# Reading an Antibody Interface, One Edit at a Time

## The starting design and how it sits

The target is a hydrogenase formation chaperone of the HypC/HybG/HupF family, from bacteria. The binder is an antibody Fv: a heavy chain (H:) and a light chain (L:). Residues are numbered sequentially along each chain, so the numbers may differ from standard antibody schemes. A residue name without a prefix belongs to the target.

Target sequence: MCMAIPSQIRSIDGVNATVECFGVSRVVNLMLLPEPAAVGDYVIVQAGGFAMEKLEPADALEALDYFARVLVEP

Starting design: VH: QVQLVQSGSELKKPGASVRISCKASGYTFTDYIMNWVRQAPGQGLEWMGWILVDTGKPTYAQAFTGRFVFSLDTSVNTAYLQINSLEAGDTAVYYCARFDDEGIPAFAYWGQGTLVTVSS VL: QSALTQPPSASGSPGQSVTISCTGTSSDVGGLDYVSWYQQHPGSAPKLIIYEVSKRPSGVPDRFSGSKSGNTASLTVSGLQAEDEADYYCSSVAYGGVFVFGGGTKLTVL

A model of the two together, with the target as the first chain:
Amino acid sequence: MCMAIPSQIRSIDGVNATVECFGVSRVVNLMLLPEPAAVGDYVIVQAGGFAMEKLEPADALEALDYFARVLVEP
Amino acid sequence: QVQLVQSGSELKKPGASVRISCKASGYTFTDYIMNWVRQAPGQGLEWMGWILVDTGKPTYAQAFTGRFVFSLDTSVNTAYLQINSLEAGDTAVYYCARFDDEGIPAFAYWGQGTLVTVSS
Amino acid sequence: QSALTQPPSASGSPGQSVTISCTGTSSDVGGLDYVSWYQQHPGSAPKLIIYEVSKRPSGVPDRFSGSKSGNTASLTVSGLQAEDEADYYCSSVAYGGVFVFGGGTKLTVL
Repeated sequence: MCMAIPSQIRSIDGVNATVECFGVSRVVNLMLLPEPAAVGDYVIVQAGGFAMEKLEPADALEALDYFARVLVEP
Repeated sequence: QVQLVQSGSELKKPGASVRISCKASGYTFTDYIMNWVRQAPGQGLEWMGWILVDTGKPTYAQAFTGRFVFSLDTSVNTAYLQINSLEAGDTAVYYCARFDDEGIPAFAYWGQGTLVTVSS
Repeated sequence: QSALTQPPSASGSPGQSVTISCTGTSSDVGGLDYVSWYQQHPGSAPKLIIYEVSKRPSGVPDRFSGSKSGNTASLTVSGLQAEDEADYYCSSVAYGGVFVFGGGTKLTVL
């Protein structure tokens, strides 16, 4: 099972979005995303800063909960 | 250095299936998507779609929804293209291709190509 | 009809410049800056020579240059050499990650 860390869209400006992952913000490009994105959506970001997939909220929160546990404890 | 090494040429009859492999080396396989591109004999290039290597989720170009299946085996850094119910029109060279190191959507790295010939 | 339009052939003499056009729409070439150019010699895979309209990958000579205006991108090969004889393809990407290629241009060095 492949588990990538989701980022949440906080704002959108054209093809660009500001996303947040565990308190860290970055700008990503939405142009390769196959479906429309909105603020609050969770996305998987690949090398080069392109969002490639939108996750269902339940799947994203499950992944974030998993990574919060493994990143806090060695 | 990044390398994409594809499986050898195939000669098939209509109705058969074929699976082309693309073995990646020289980079972290799960960091980049893998694209597939077709070139029929004497014709131009045609983008078939991609597969997200970290999730395994494929995206197909409209013309390639159906008989074409992308898959992975991350334990051997290999992407696959399977073509089912082969038709004469599937005769082509098939390439795997990856975006550049910065992830810009341009095909910086290509496999050597795999010729599939479909002949009755 | 989503294919990009290129002239089927172009030619020039050694040392001259040749420009190859690639015409798309406002939703791909005109609207976004992700135009690429590929060189393909017979029997070989394509090689990326221009990306993001005008940028060259490492190892590509500066005699290859790219530009665009409106819905048309251009590849210029200056100081033409015999090894430049090849097929040239443009590509663009539109919203939703849909890639399109041009039909290709056979460049002949006379």

Every structure and every binding effect described here is computed; none has been measured.

In the starting model, the heavy chain covers one side of the site. H:Ile33, H:Trp50 and H:Leu52 pack on target Met52, and H:Trp50 also reaches Leu32. H:Thr55 hydrogen-bonds to Glu53, H:Lys57 packs on that same glutamate, and H:Asp54 hydrogen-bonds to Gln46. From CDR-H3, H:Phe99 and H:Pro105 pack on Leu32, with H:Pro105 also touching Phe50.

The light chain gathers around target Met31. L:Tyr34 and L:Val93 pack on it, while L:Gly96 and L:Gly97 hydrogen-bond to its backbone through their own backbones. L:Tyr34 also hydrogen-bonds to Asn29, and L:Tyr95 packs on Val15.

## Heavy-chain loops and the tip of CDR-L3

I'm worried that H:Thr55Val in CDR-H2, together with H:Glu102Arg in CDR-H3, might wreck binding. Should I be?

Result: Yes, binding is predicted to worsen, and the incumbent stays. H:Thr55 starts with a hydrogen bond to Glu53, while H:Glu102 only grazes Ala47 and Gly48. The mutant's placement is too uncertain to read new contacts. Valine's side chain cannot hydrogen-bond, which may contribute, but the two edits are not separated.

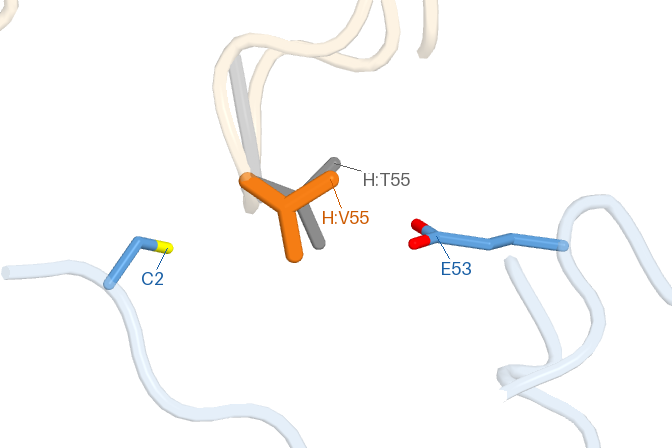
Close-up of H:Thr55Val, with the old side chain gray, the new one orange and target residues Cys2 and Glu53 blue, the mutant being laid onto the earlier design's pose. Throughout, dashed lines are the polar contacts of just the one model drawn; the discussion ignores those that don't recur across predictions.

Does the pair L:Gly96Pro and L:Gly97Arg, at the tip of CDR-L3, strengthen or weaken the complex with the target?

Result: It is predicted to weaken it, so neither edit is kept. Both glycines begin with backbone hydrogen bonds to the backbone of Met31. The model gives no dependable position for their replacements. Proline lacks the backbone N–H that glycine has, a possible handicap here, though the arginine could equally be responsible.

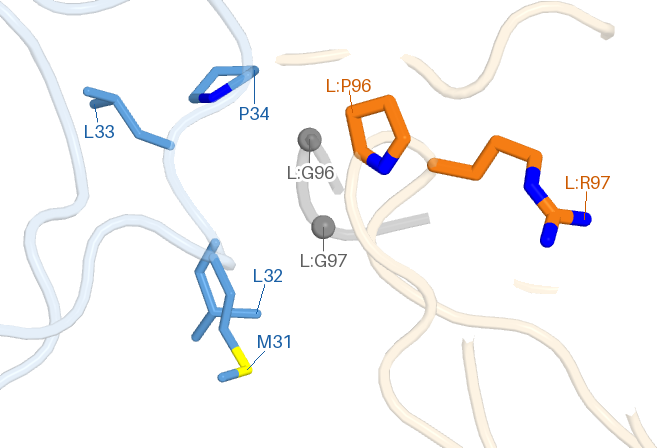
Close-up of L:Gly96Pro and L:Gly97Arg with target residues Met31, Leu32, Leu33 and Pro34.

Does H:Ile104Asp, in CDR-H3, strengthen the binding of the binder to the target?

Result: No, predicted binding stays about the same, and the incumbent is unchanged. Isoleucine makes only slight contact with Phe50, and so does aspartate. With so little contact on either side of the edit, swapping a greasy side chain for a charged one probably has little to act on.

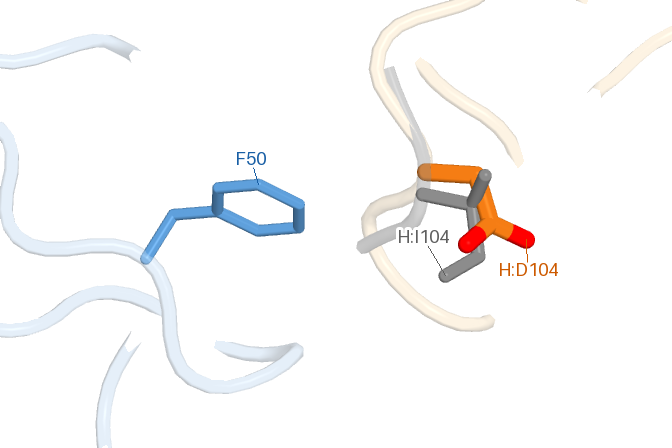
Close-up of H:Ile104Asp with target residue Phe50.

I'm worried that H:Thr55Arg, in CDR-H2, might wreck binding. Should I be?

Result: No, it is predicted to enhance it, and the mutant becomes the incumbent. Threonine's hydrogen bond to Glu53 gives way to an arginine that packs on the same glutamate and forms a salt bridge with it. The likely reason is charge: a positive side chain suits a negative partner.

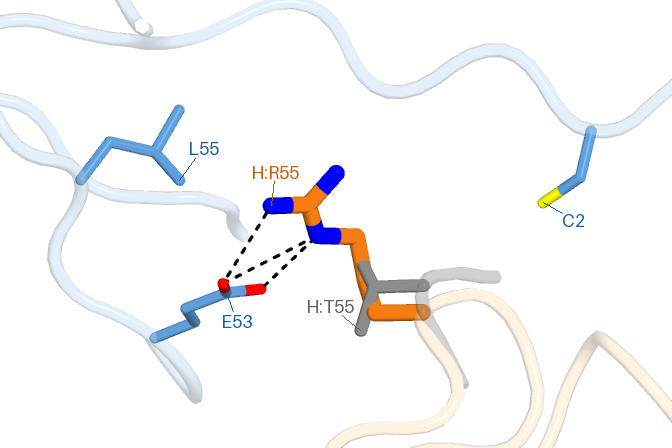
Close-up of H:Thr55Arg with target residues Cys2, Glu53 and Leu55.

Does L:Gly96Phe, in CDR-L3, strengthen or weaken the complex with the target?

Result: It is predicted to strengthen it, and this edit too is carried forward. Glycine offers only its backbone, bonded to Met31. Phenylalanine packs on Pro34, Glu35 and Pro36, although the backbone bond does not appear in this mutant's model. Elsewhere, L:Phe99 now packs on Leu32. The added nonpolar surface plausibly suits the two prolines.

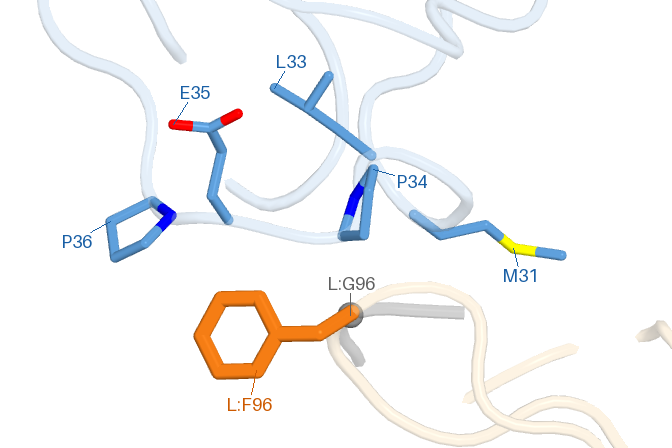
Close-up of L:Gly96Phe with target residues Met31, Leu33, Pro34, Glu35 and Pro36.

## Around target Leu32

Does the pair L:Ala94Gly and L:Phe99Tyr, both in CDR-L3, strengthen the binding of the binder to the target?

Result: No, binding is predicted to get much weaker, and the incumbent stands. Residue 94 grazes Met31 before and after. At 99, phenylalanine's packing on Leu32 shrinks to a light touch. Tyrosine's added hydroxyl may be unwelcome beside a nonpolar leucine. Gains elsewhere, H:Tyr32 packing on Ala47 and L:Tyr34 hydrogen-bonding to Asn29, do not rescue the mutant.

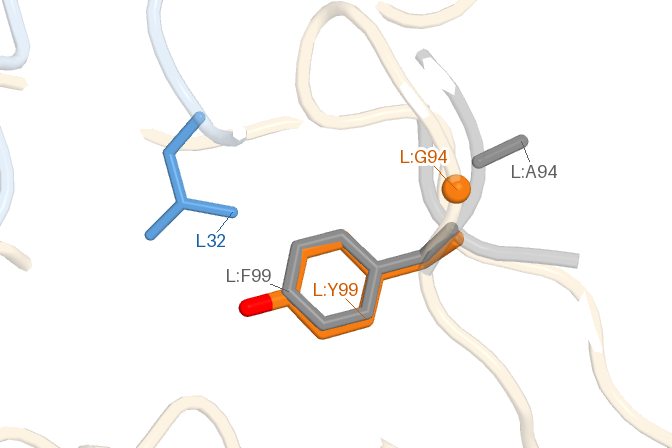
Close-up of L:Phe99Tyr and L:Ala94Gly with target residue Leu32.

I'm worried that H:Pro105Trp in CDR-H3, together with L:Tyr34Phe in CDR-L1, might wreck binding. Should I be?

Result: Yes, binding is predicted to worsen greatly, and both edits are dropped. In the incumbent, H:Pro105 packs on Leu32 and Phe50, and L:Tyr34 on Met31 and Phe50. Neither replacement settles into a trustworthy position. Tryptophan is far bulkier than proline and may not fit, but the pair leaves the blame unassigned.

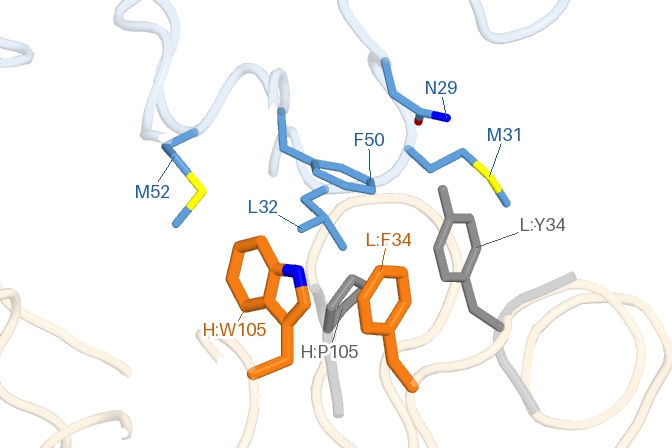
Close-up of H:Pro105Trp and L:Tyr34Phe with target residues Asn29, Met31, Leu32, Phe50 and Met52.

Does L:Phe99Ile, in CDR-L3, strengthen or weaken the complex with the target?

Result: It is predicted to weaken it, so phenylalanine remains in the incumbent. Its packing on Leu32 disappears, and isoleucine holds no lasting contact with the target. H:Phe99, on the other chain, loses its packing on Leu32 as well. Isoleucine is nonpolar but has no aromatic ring, so greasiness alone seems insufficient here.

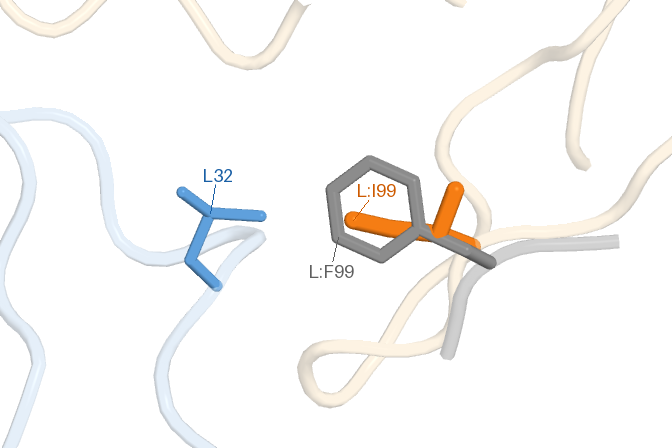
Close-up of L:Phe99Ile with target residue Leu32.

## The heavy chain's first loop

Does H:Asp31Met, in CDR-H1, strengthen the binding of the binder to the target?

Result: No, predicted binding stays about the same, and the incumbent keeps its aspartate. That residue makes only passing contact with Met3 and Gln46; methionine makes equally slight contact with Met1 and Gln46. The edit trades charge for a nonpolar side chain, but at a spot where neither is much engaged.

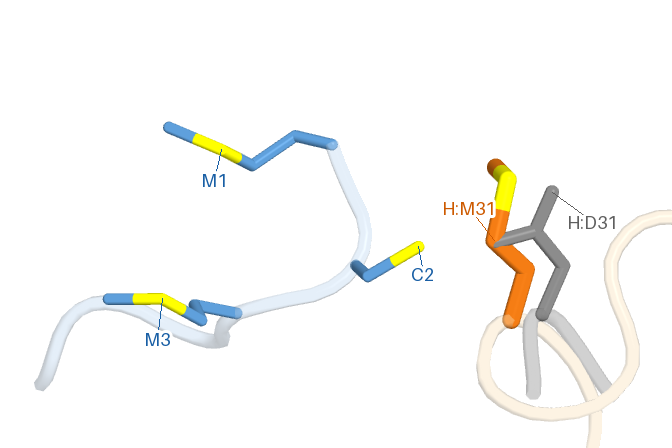
Close-up of H:Asp31Met with target residues Met1, Cys2 and Met3.

I'm worried that H:Asp31Glu, at the same position, might wreck binding. Should I be?

Result: No, it is predicted to leave binding about where it was, and the incumbent does not change. Glutamate keeps the negative charge and lightly meets Gln46 and Ala47 instead of Met3 and Gln46. L:Leu32 loses its packing on Met31 in this model, yet the prediction hardly moves; the contacts do not explain why.

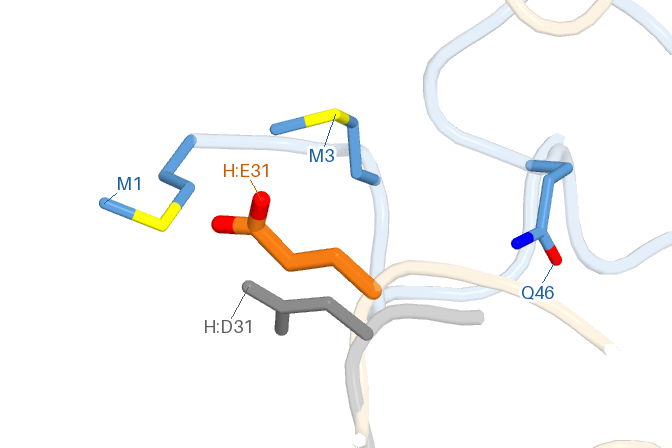
Close-up of H:Asp31Glu with target residues Met1, Met3 and Gln46.

## CDR-L3 and its neighbors

Does L:Phe99Tyr, this time alone, strengthen or weaken the complex with the target?

Result: It is predicted to weaken it severely, and the incumbent holds. Tyrosine keeps no stable contact with the target, and H:Phe99 again loses its packing on Leu32. Since tyrosine retains the aromatic ring, its polar hydroxyl is the likely problem. This edit is harmful in the model even without L:Ala94Gly beside it.

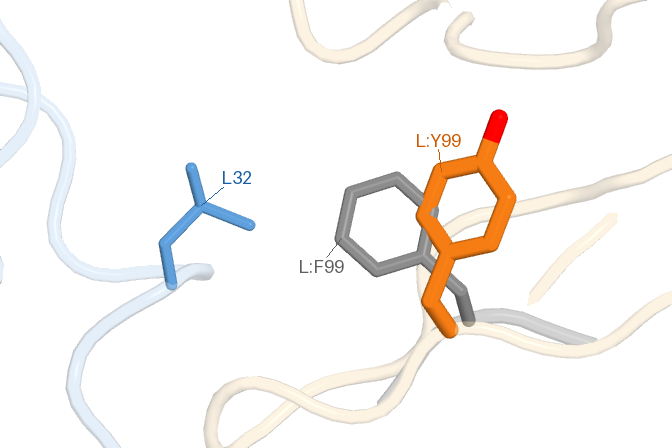
Close-up of L:Phe99Tyr with target residue Leu32.

Does L:Phe99Met strengthen the binding of the binder to the target?

Result: No, binding is predicted to get weaker, and phenylalanine stays in the incumbent. Methionine only lightly meets Leu32. L:Val93 picks up packing on that leucine, but H:Phe99 loses its own. Methionine is nonpolar and flexible but not aromatic, so the position seems to favor a ring without a polar group.

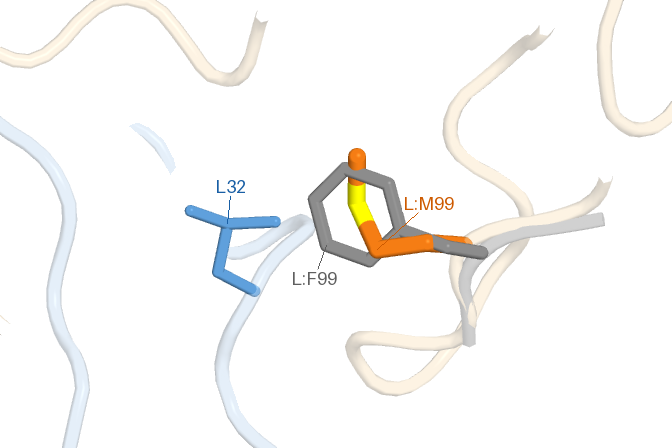
Close-up of L:Phe99Met with target residue Leu32.

## The CDR-H2 face and the light-chain edge

I'm worried that H:Trp50Leu, in CDR-H2, might wreck binding. Should I be?

Result: Yes, binding is predicted to worsen greatly, and the incumbent keeps tryptophan. That side chain packs on both Leu32 and Met52, and the mutant offers no reliable view of what leucine does instead. Leucine is nonpolar too, so the loss probably reflects its smaller size and missing aromatic surface.

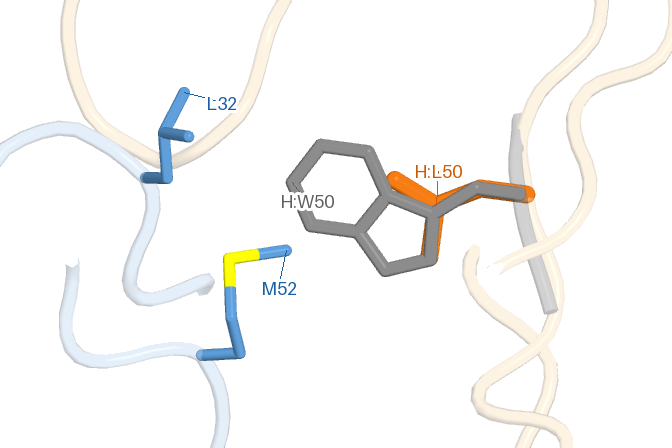
Close-up of H:Trp50Leu with target residues Leu32 and Met52.

Does the pair H:Glu102Asp in CDR-H3 and L:Phe96Gly in CDR-L3 strengthen or weaken the complex with the target?

Result: It is predicted to weaken it, and the incumbent keeps both original residues. H:Glu102 loses a backbone hydrogen bond to the backbone of Gly48, leaving slight contacts with Ala47 and Gly48. L:Phe96 gives up its packing on Pro34, Glu35 and Pro36, while glycine shows a backbone bond to Met31. Lost nonpolar surface may matter, but the shares are unknown.

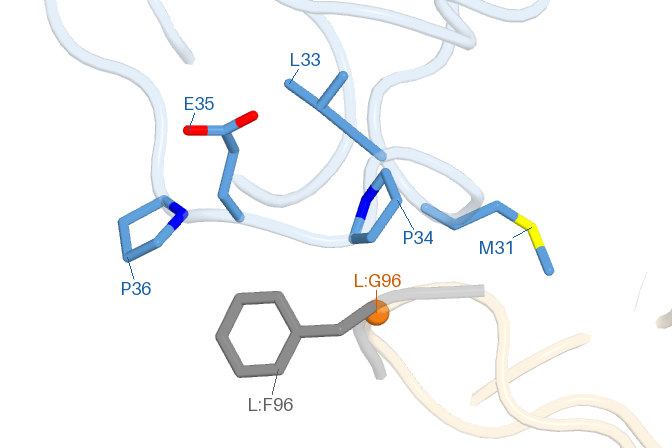
Close-up of L:Phe96Gly with target residues Met31, Leu33, Pro34, Glu35 and Pro36.

Does the pair H:Asp54Leu in CDR-H2 and L:Leu32Tyr in CDR-L1 strengthen the binding of the binder to the target?

Result: Yes, it is predicted to strengthen binding, and the mutant becomes the incumbent. H:Asp54 barely meets Gln46 beforehand; leucine packs on Ala4, a plausible nonpolar match. L:Tyr32 packs on Met31 as L:Leu32 did. H:Asp31 now packs on Met3, H:Tyr32 on Ala47 and H:Leu52 on Gln46. The two edits' shares remain unresolved.

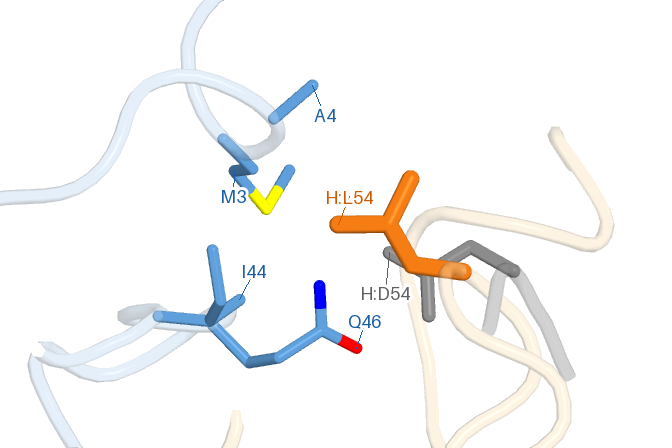
Close-up of H:Asp54Leu with target residues Met3, Ala4, Ile44 and Gln46.

I'm worried that H:Lys57Leu in CDR-H2, together with L:Val93Thr in CDR-L3, might wreck binding. Should I be?

Result: Yes, binding is predicted to worsen, and the incumbent stays. H:Lys57 both packs on Glu53 and forms a salt bridge with it; leucine keeps only the packing. L:Thr93 still packs on Met31, as valine did. Losing a positive charge beside a glutamate is a likely cause, though threonine's added polarity cannot be excluded.

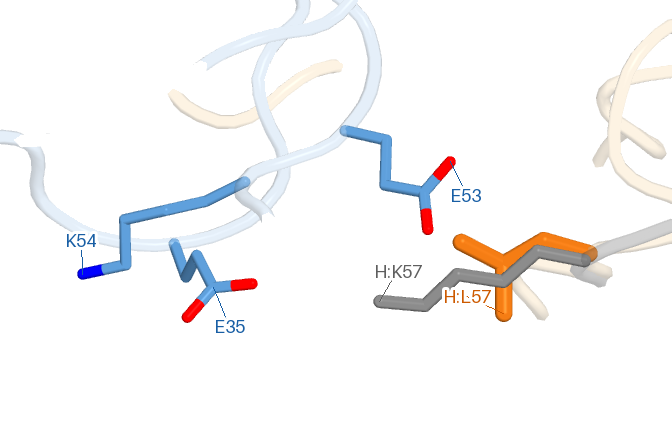
Close-up of H:Lys57Leu with target residues Glu35, Glu53 and Lys54.

Does H:Leu52Phe, in CDR-H2, strengthen or weaken the complex with the target?

Result: It is predicted to do neither, so the incumbent keeps leucine. Phenylalanine retains the packing on Gln46, Met52 and Glu53 and adds Ile44. Meanwhile, H:Tyr32 loses its packing on Ala47 and H:Glu102 its backbone bond to Gly48. The larger side chain's gain may be offset by those losses.

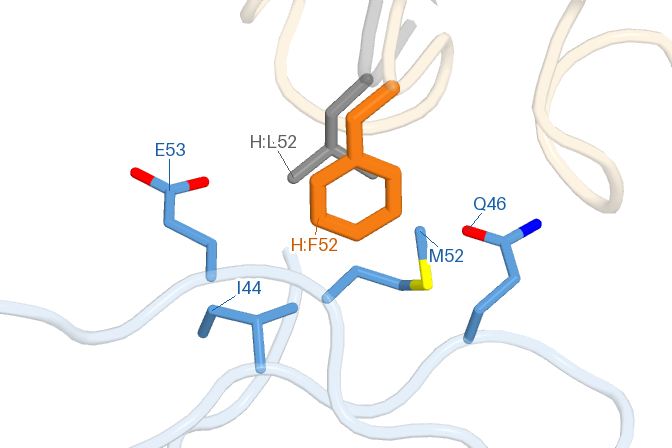
Close-up of H:Leu52Phe with target residues Ile44, Gln46, Met52 and Glu53.

## The final complex and what this target wants

The overall best is the incumbent carrying H:Thr55Arg, L:Gly96Phe, H:Asp54Leu and L:Leu32Tyr. Its predicted binding is far better than the starting design's.

Final design: VH: QVQLVQSGSELKKPGASVRISCKASGYTFTDYIMNWVRQAPGQGLEWMGWILVLRGKPTYAQAFTGRFVFSLDTSVNTAYLQINSLEAGDTAVYYCARFDDEGIPAFAYWGQGTLVTVSS VL: QSALTQPPSASGSPGQSVTISCTGTSSDVGGYDYVSWYQQHPGSAPKLIIYEVSKRPSGVPDRFSGSKSGNTASLTVSGLQAEDEADYYCSSVAYFGVFVFGGGTKLTVL

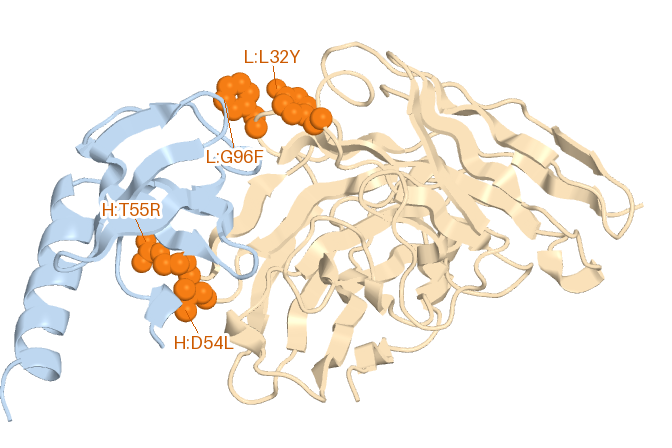
The whole final complex, with the target pale blue, the binder pale orange and the side chains that differ from the start shown as orange spheres.

The predictions favor positive charge facing target Glu53. Arginine at H:55 is the clearest case, tested alone; lysine at H:57 also makes a salt bridge there, but its replacement was tested only alongside another edit. Uncharged substitutes at these positions look best avoided, with that same doubt about paired edits.

Around target Leu32 and Met52, the predictions favor aromatic surface. H:Trp50 should stay rather than shrink to leucine. L:99 wants phenylalanine: tyrosine, isoleucine and methionine all fare worse, so avoid both an added hydroxyl and loss of the ring. H:Pro105 and L:Tyr34 also line this region, but their joint replacement cannot show which matters more.

Along Pro34, Glu35 and Pro36, phenylalanine at L:96 is favored over glycine. Proline there is unpromising, though it was tried only with L:Gly97Arg. Near Ala4, leucine at H:54 makes a sensible nonpolar contact, but its benefit is not separated from that of tyrosine at L:32.

Other positions look forgiving. H:104 tolerates isoleucine or aspartate, H:52 leucine or phenylalanine, and H:31 aspartate, glutamate or methionine, the last position having been tested before H:Asp54Leu arrived and H:Asp31 began packing on Met3. Extra contact at such places need not improve predicted binding, especially when neighboring contacts are lost in exchange.